Designing a small binder for a transketolase C-terminal domain

The target is a transketolase C-terminal domain-containing protein, and the sequence used here may represent a single domain of it.

Target sequence: MSKVNILDSEDDVLIIACGLAVQFALEAKEILLADNINATVMNLHTISPIDINAIVKYAKLTGAIVTAEEHQINGGMGSAVSEVLSRKHPTPQEFVGVQNTFGESGSGYELLKKYGVSTNAIVKAVKKVILRK

The binding site centres on a target strand running from Ala39 to Leu44 and a neighbouring helix that presents Leu26, Glu27, Lys29, Glu30 and Leu33. Around these lie a loop bearing His45, Thr46 and Asp51, another helix bearing Tyr58, and a loop near the start of the chain. All structures and effects on binding described here come from computer prediction, with no laboratory measurement behind them.

The starting design is a minibinder of 70 residues: SPHPRRTVIFVGVPPDEVARIFQIYVDRLRKRGVNVDKAIEEFNRKLKEYAAKYERGEPASMLVQVVRDN

Co-folded model of the target and the binder:
Amino acid sequence: MSKVNILDSEDDVLIIACGLAVQFALEAKEILLADNINATVMNLHTISPIDINAIVKYAKLTGAIVTAEEHQINGGMGSAVSEVLSRKHPTPQEFVGVQNTFGESGSGYELLKKYGVSTNAIVKAVKKVILRK
Amino acid sequence: SPHPRRTVIFVGVPPDEVARIFQIYVDRLRKRGVNVDKAIEEFNRKLKEYAAKYERGEPASMLVQVVRDN
């Protein structure tokens, strides 16, 4: 059982990211640090098999989760993380990824791109989830 | 540790991708004046153990910490 490095984390939030969102998460971490918010960034490459122990451990250490991915939220990494945590350790979670807006029409393809993953979206999600702790 | 550190965790990431992501991140930190030397040493040591687990198909994770600036 890893015990020393894990117990050194005293961060305010866990940002779990995959793919291109990892770079946005690392940038968000540096912005948040300037606001005195310490974020642990976890790069979670695959969800099959998902590392249940790592996810639960850092959820317990931080108390708040942001998942960030470029794919749509339904059926993606954020959903898999949420399923693990709902069973093992319920933790507030905000989702950053491609979202379908309520009933909005027009250029739907461009609207989905408009609401994609960004550094600022992660910063906002972090500040929101911390209030839910 | 007497000072908080930046914490980054890689879970199930191919080792060459871990190295690439880490290099980009430390280059960014170095441009901001953060001392990354100890983090690079720790990363290189840990990457060997991580890669062995990854090659065996075992759940592999790796924690890297960089000294908090200011």

The binder's first strand pairs with the target strand, with Thr7, Ile9 and Val11 forming backbone hydrogen bonds to the target's Val41, Asn43 and His45. Its first helix lies against the target helix. Each trial makes substitutions in the current lead, the best binder so far, and is judged against it.

Trial 1 changes Phe10 to Val and Leu29 to Val, and the variant is predicted to bind much more weakly. In the starting design, Phe10 on the first strand rests against the target's Asn43, while Leu29 on the first helix meets the target's Glu30. The variant cannot be placed reliably on the target. Both side chains shrink and may leave gaps, but their effects cannot be separated.

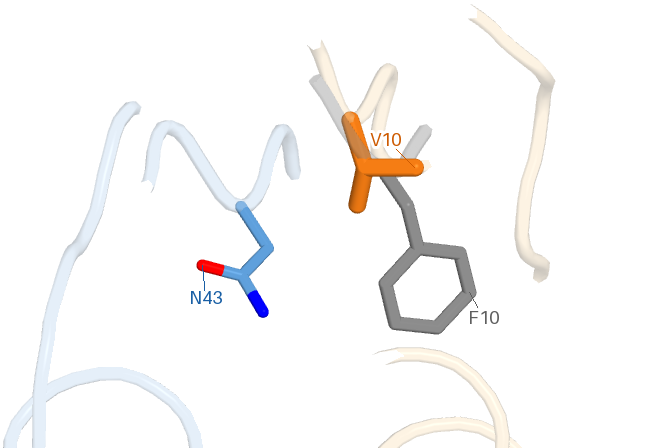
Phe10 to Val near the target's Asn43, with the variant laid onto the earlier design's pose; the old side chain is gray, the new one orange and target residues blue. Each close-up shows one of several predicted models, with close polar atoms joined by dashes; only those that persist from model to model count as bonds in the text.

Trial 2 changes Pro59 to Ile and Val66 to Ile, for a large predicted gain. Loop position 59 only grazes the target's Asp51 before and after, and position 66, on the second strand, makes no lasting target contact with either residue. Elsewhere, the binder's Arg28 loses a hydrogen bond to the target's Gln23, and its Leu63 eases away from the target's Tyr58. These contacts do not explain the gain. Isoleucine suits strands and, unlike proline, offers a backbone NH, so the pair may steady the binder's own fold. Both substitutions are carried forward.

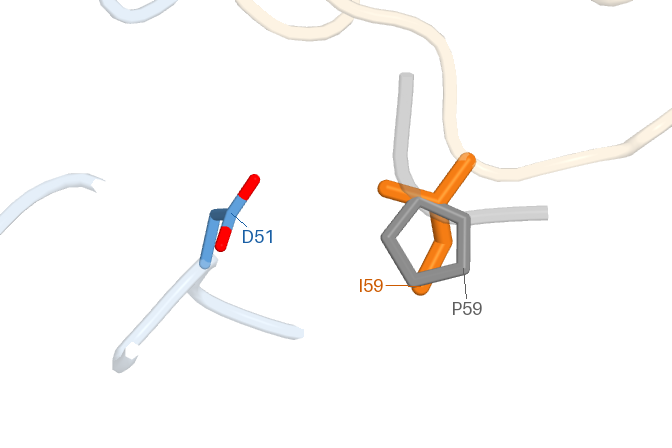
Pro59 to Ile, shown with the target's Asp51.

Trial 3, Ser61 to Ile, gives a large predicted loss. Ser61 lies on the second strand without consistently touching the target, and the variant has no dependable bound arrangement. No serine contact accounts for this, though a bulky, branched side chain may not fit where a small polar one does.

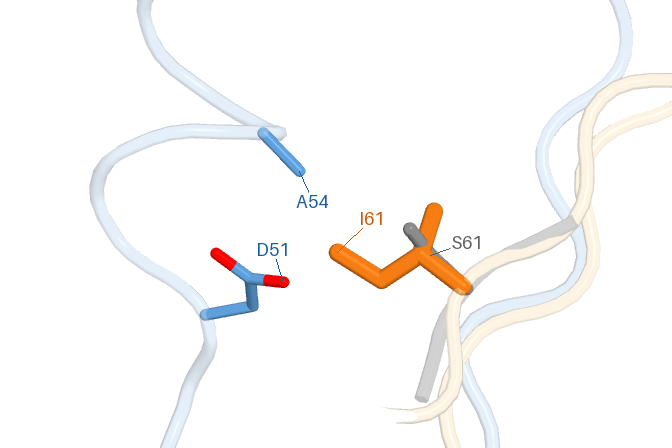
Ser61 to Ile, with the variant laid onto the earlier design's pose, beside the target's Asp51 and Ala54.

In trial 4, Leu29 to Asn is predicted to be very harmful. The leucine lies against the target's Glu30, whereas the asparagine variant's position on the target is uncertain. Glutamate has a nonpolar stem beneath its charged tip, and leucine probably covers that stem better than a short polar group can. Asparagine is also a poorer helix former.

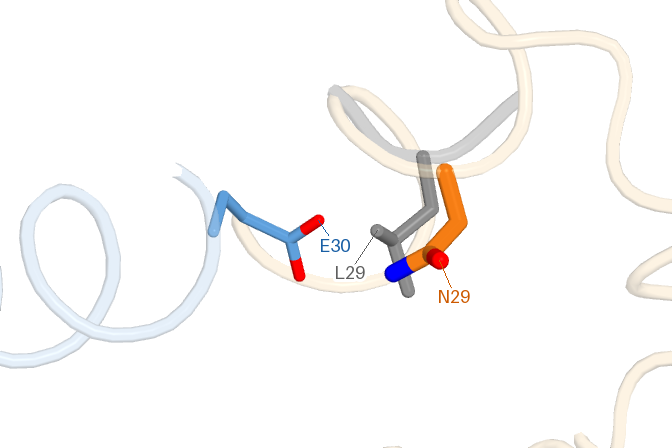
Leu29 to Asn, shown with the target's Glu30.

Trial 5 combines Arg6 to Lys with Leu63 to Phe, and predicted binding is much weaker. Arg6, on the first strand, lies along the target's Lys29, Glu30 and Leu33 and forms a salt bridge with Glu30. Leu63, on the second strand, merely brushes the target's Tyr58. No reliable complex emerges, and this trial alone cannot say which substitution is responsible.

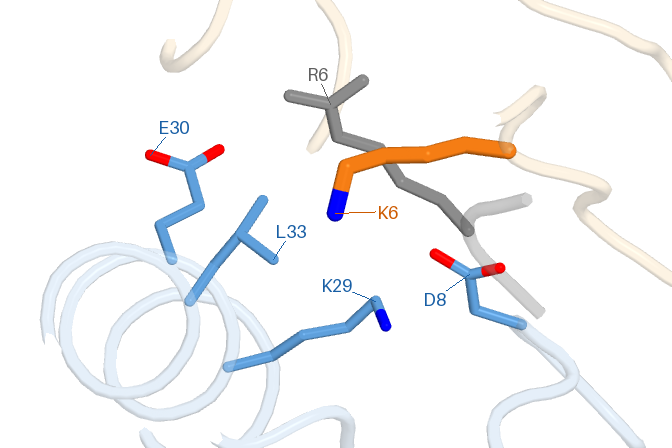
Arg6 to Lys among the target's Asp8, Lys29, Glu30 and Leu33.

Trial 6 changes Val8 to Phe and brings a large predicted loss. The valine, on the first strand, touches the target's Leu26, and the phenylalanine reaches both Leu26 and Val41. The binder's Ile59 also gains contact with the target's Pro49. However, the binder's Arg28 parts from the target's Glu27, breaking their salt bridge, and its Arg68 leaves the target's Leu33. The ring may be too large for this space and shift the binder, so a side chain that touches more need not fit better.

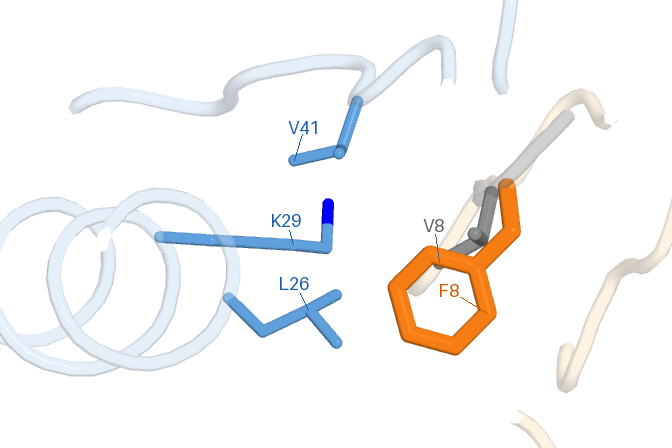
Val8 to Phe beside the target's Leu26, Lys29 and Val41.

Trial 7 makes Arg6 to Lys by itself, and the variant is predicted to bind far more weakly. The arginine's salt bridge and packing along the target helix give way to an unresolved binding mode. This substitution could therefore account for trial 5, leaving the effect of Phe63 unknown. Lysine keeps the charge, which suggests that arginine's longer reach and flat, hydrogen-bonding head matter at the target's Glu30.

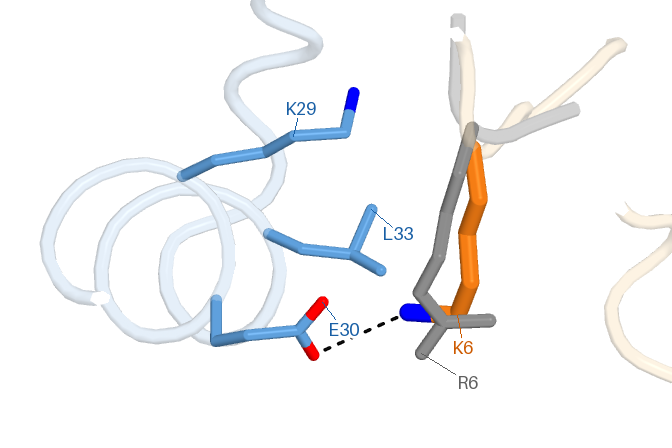
Arg6 to Lys beside the target's Lys29, Glu30 and Leu33.

In trial 8, Tyr25 to Leu produces a large predicted loss. Tyr25 projects from the first helix onto the target's Leu26 and Glu30 and hydrogen-bonds to Glu30. With leucine, the binder finds no convincing placement. Leucine is nonpolar but has neither the broad ring nor the hydroxyl, and either could be what is missed.

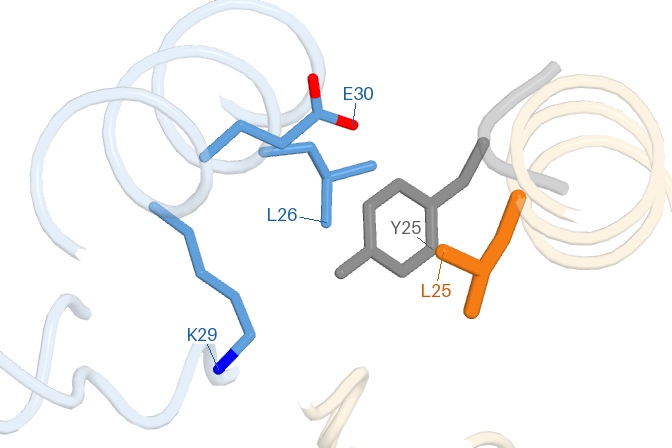
Tyr25 to Leu, shown with the target's Leu26, Lys29 and Glu30.

Trial 9, Gly12 to Tyr, is predicted to be strongly harmful. The glycine sits in the loop after the first strand and just skims the target's His45. Tyrosine settles against the target's Thr46, while the binder's Arg68 loses touch with the target's Leu33. This exchange does not readily explain so large an effect. Glycine permits backbone angles that other residues resist, and the loop may need that freedom.

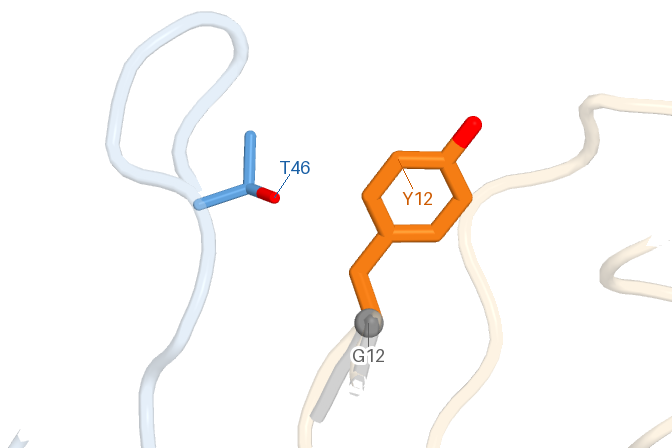
Gly12 to Tyr next to the target's Thr46.

Trial 10 pairs Arg5 to Trp with Tyr25 to Phe, and the predicted loss is large. Arg5, on the first strand, has no persistent target contact in the current lead, while Tyr25 is hydrogen-bonded to the target's Glu30. The variant cannot be positioned with confidence. The missing hydroxyl is a plausible cause, but the bulky tryptophan could also contribute.

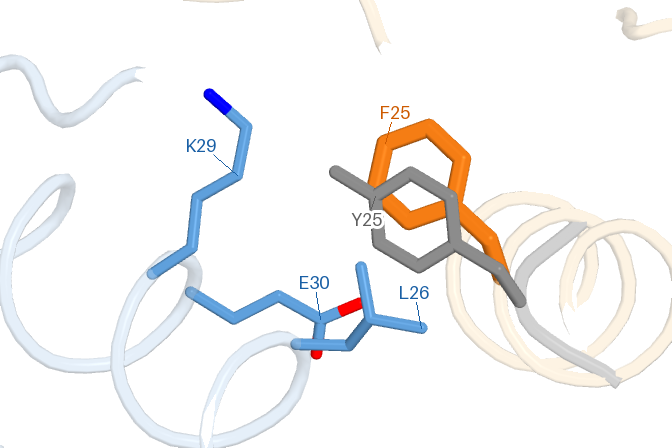
Tyr25 to Phe, shown with the target's Leu26, Lys29 and Glu30.

Trial 11 makes Tyr25 to Phe alone, and binding is predicted to be much weaker. Once more no trustworthy complex forms, even without the tryptophan. Phenylalanine keeps the ring and lacks only the hydroxyl, which points to the hydrogen bond with the target's Glu30 as an important anchor.

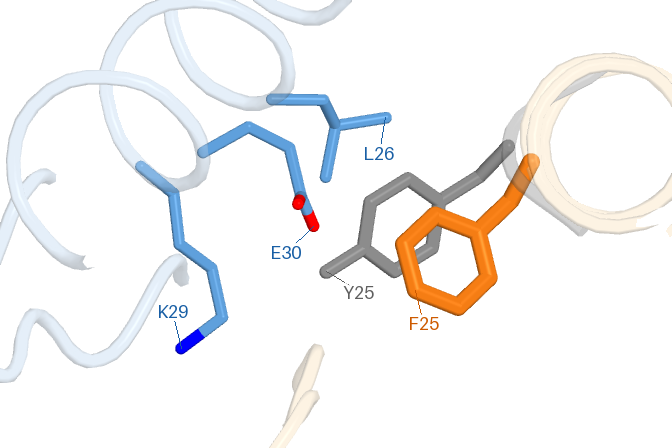
Tyr25 to Phe as a single substitution, beside the target's Leu26, Lys29 and Glu30.

Trial 12 changes Arg28 to Met, and the variant is predicted to bind more tightly. The arginine, on the first helix, contacts the target's Glu27 and forms a salt bridge with it. Methionine stays against Glu27 and also reaches the target's Leu26. That salt bridge is gone, as is the one between the binder's Arg32 and the target's Glu30. Exposed salt bridges often contribute little because water competes for the charges, and covering Leu26 with a flexible nonpolar side chain appears to be worth more. Met28 joins Ile59 and Ile66 in the current lead.

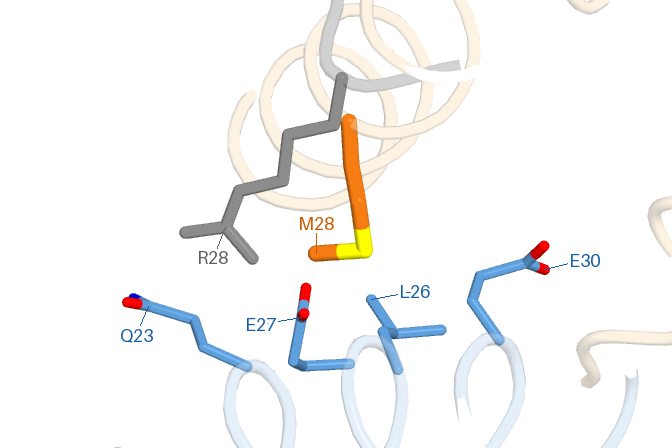
Arg28 to Met among the target's Gln23, Leu26, Glu27 and Glu30.

In trial 13, Arg6 to Tyr leads to a large predicted loss. Tyrosine keeps the contact with the target's Leu33 but gives up Lys29, Glu30 and the salt bridge. The binder's Val8 also leaves the target's Leu26, and its Tyr25 and Leu29 no longer nestle against Glu30. A new backbone hydrogen bond from the binder's Gly12 to the target's Thr46 and a restored salt bridge from Arg32 to Glu30 do not compensate. Together with the lysine result, this suggests that arginine's combination of shape and charge holds this part of the interface together.

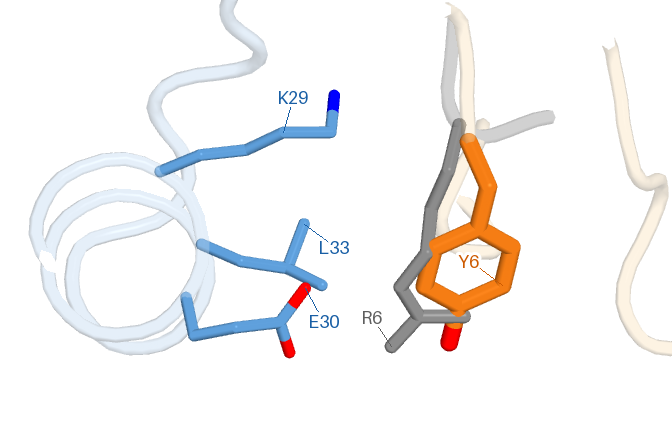
Arg6 to Tyr beside the target's Lys29, Glu30 and Leu33.

Trial 14 combines Arg5 to Lys with Tyr25 to Phe, and the variant is predicted to bind more weakly. In the current lead, Arg5 rests on the target's Leu7, whereas lysine only brushes the target's Asp11 and Lys29. This time the phenylalanine can be placed: it lies against the target's Leu26 and Glu30 but lacks tyrosine's hydrogen bond and its contact with Lys29. The milder loss than in trial 11 could reflect Met28 or Lys5, and its direction again suggests that the hydroxyl matters.

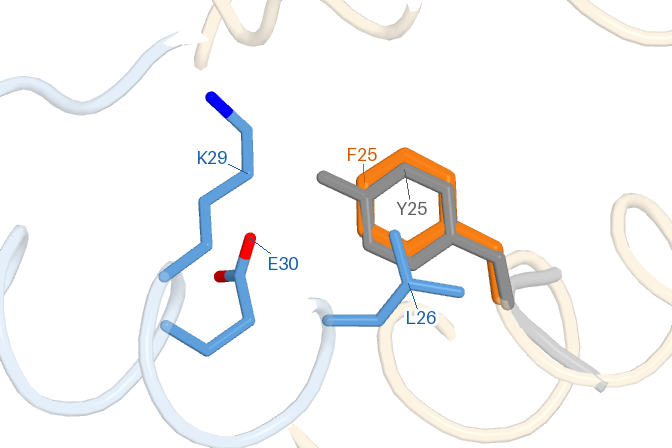
Tyr25 to Phe, drawn with the target's Leu26, Lys29 and Glu30.

Trial 15 changes Tyr25 to Arg and Leu63 to Phe, with a large predicted loss. The tyrosine's close fit against the target helix and the leucine's light touch on the target's Tyr58 give way to an uncertain complex. Arginine could in principle pair with the target's Glu30, but it may not replace a rigid ring over Leu26. Phe63 may share the responsibility.

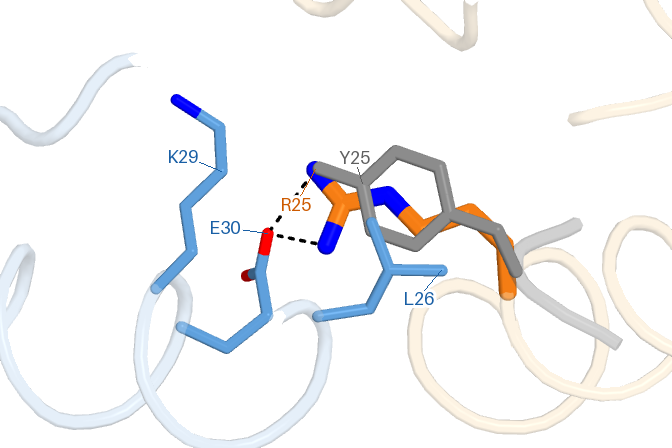
Tyr25 to Arg beside the target's Leu26, Lys29 and Glu30.

In trial 16, Leu63 to Asp and Arg68 to Asp together are predicted to be harmless. Position 63 remains at the fringe of the target's Tyr58, and loop position 68 has no stable target contact before or after. Both seem peripheral enough to accept a negative charge. With no predicted gain, the current lead stays.

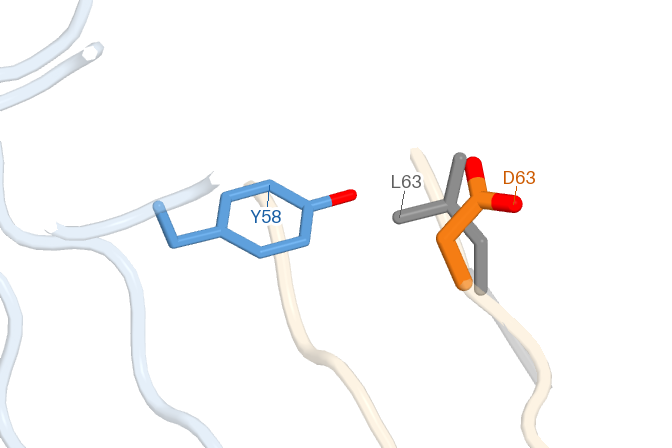
Leu63 to Asp near the target's Tyr58.

Trial 17, Met28 to Ile with Glu41 to Ala, leaves predicted binding about the same. Like methionine, isoleucine touches the target's Leu26 and Glu27, and it reaches Glu30 as well. Binder position 41, on the second helix, stays clear of the target. The result fits the idea that position 28 benefits from nonpolar bulk without requiring one exact shape. Neither substitution is kept.

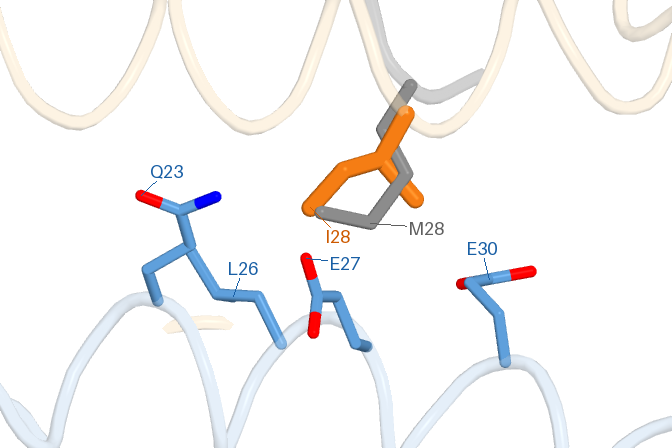
Met28 to Ile among the target's Gln23, Leu26, Glu27 and Glu30.

Trial 18 changes Thr7 to Glu and is predicted to be harmful. The first strand's backbone hydrogen bond to the target's Val41 survives, but the side-chain contact with the target's Thr40 disappears, and the new carboxylate comes close to the target's Asp11. Repulsion between like charges probably adds to the cost of the lost packing.

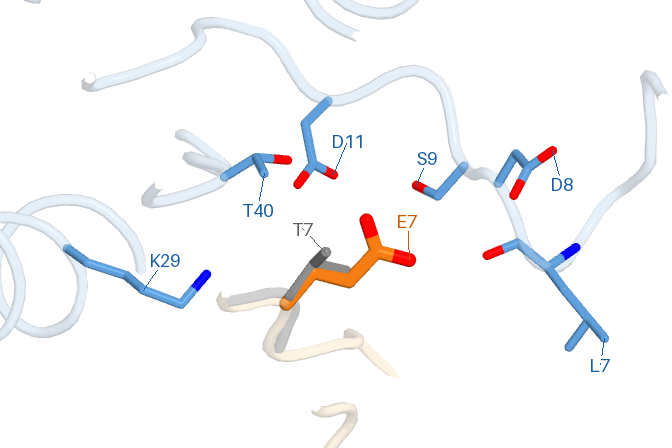
Thr7 to Glu, with nearby target residues including Asp8, Asp11, Lys29 and Thr40.

Trial 19 changes Arg5 to Ala and Arg32 to Lys, with essentially no predicted change. Alanine gives up the contact with the target's Leu7 and just grazes its Ile6, which the binder's Gln65 now touches. On the first helix, Lys32 keeps arginine's contact with the target's Glu30 and adds a salt bridge. Either these differences are minor or they cancel, and the current lead is retained.

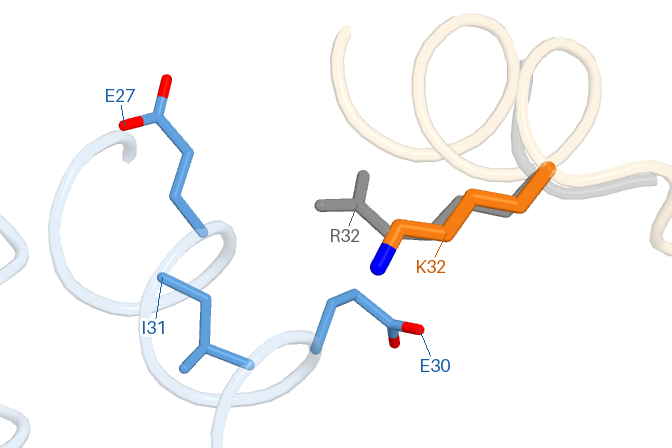
Arg32 to Lys beside the target's Glu27, Glu30 and Ile31.

The best design overall comes from trial 12 and carries Arg28 to Met, Pro59 to Ile and Val66 to Ile. It is predicted to bind much more tightly than the starting design, and its interface is modelled with confidence.

Final sequence: SPHPRRTVIFVGVPPDEVARIFQIYVDMLRKRGVNVDKAIEEFNRKLKEYAAKYERGEIASMLVQIVRDN

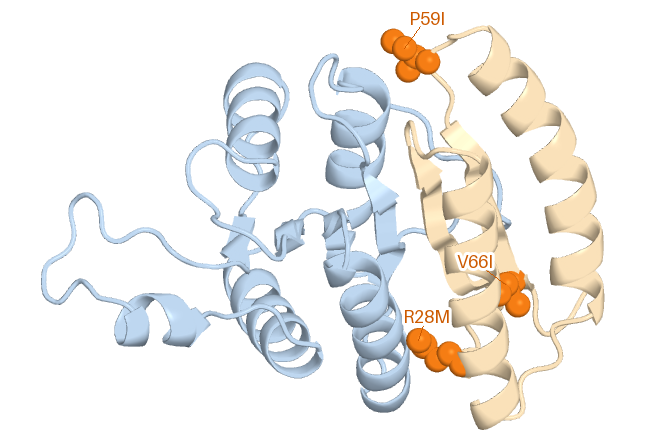
The whole final complex, with the target pale blue, the binder pale orange and the side chains that differ from the start shown as orange spheres.

Against this target, the predictions favor a binder that pairs with the target strand while covering the adjacent helix. The pairing runs through the binder's Thr7, Ile9 and Val11, with Ile9 and Val11 also lying against the target's Met42 and Phe10 against its Asn43. At the target's Glu30, the favored binder residues are arginine at position 6, for its salt bridge and shape, tyrosine at 25, for its ring and hydroxyl, and leucine at 29. The target's Leu26 is best met by a compact valine at binder position 8 and a nonpolar side chain such as methionine at 28. Isoleucines at 59 and 66 are favored as a pair, for reasons the contacts leave open.

The predictions argue against replacing the binder's Arg6 or Tyr25 even with close relatives, against a short polar residue at 29, against added bulk at 8, 12 or 61, and against a negative charge at 7, near the target's Asp11. Binder positions 5, 32, 41, 63 and 68 appear more forgiving, at least in the combinations that leave predicted binding unchanged.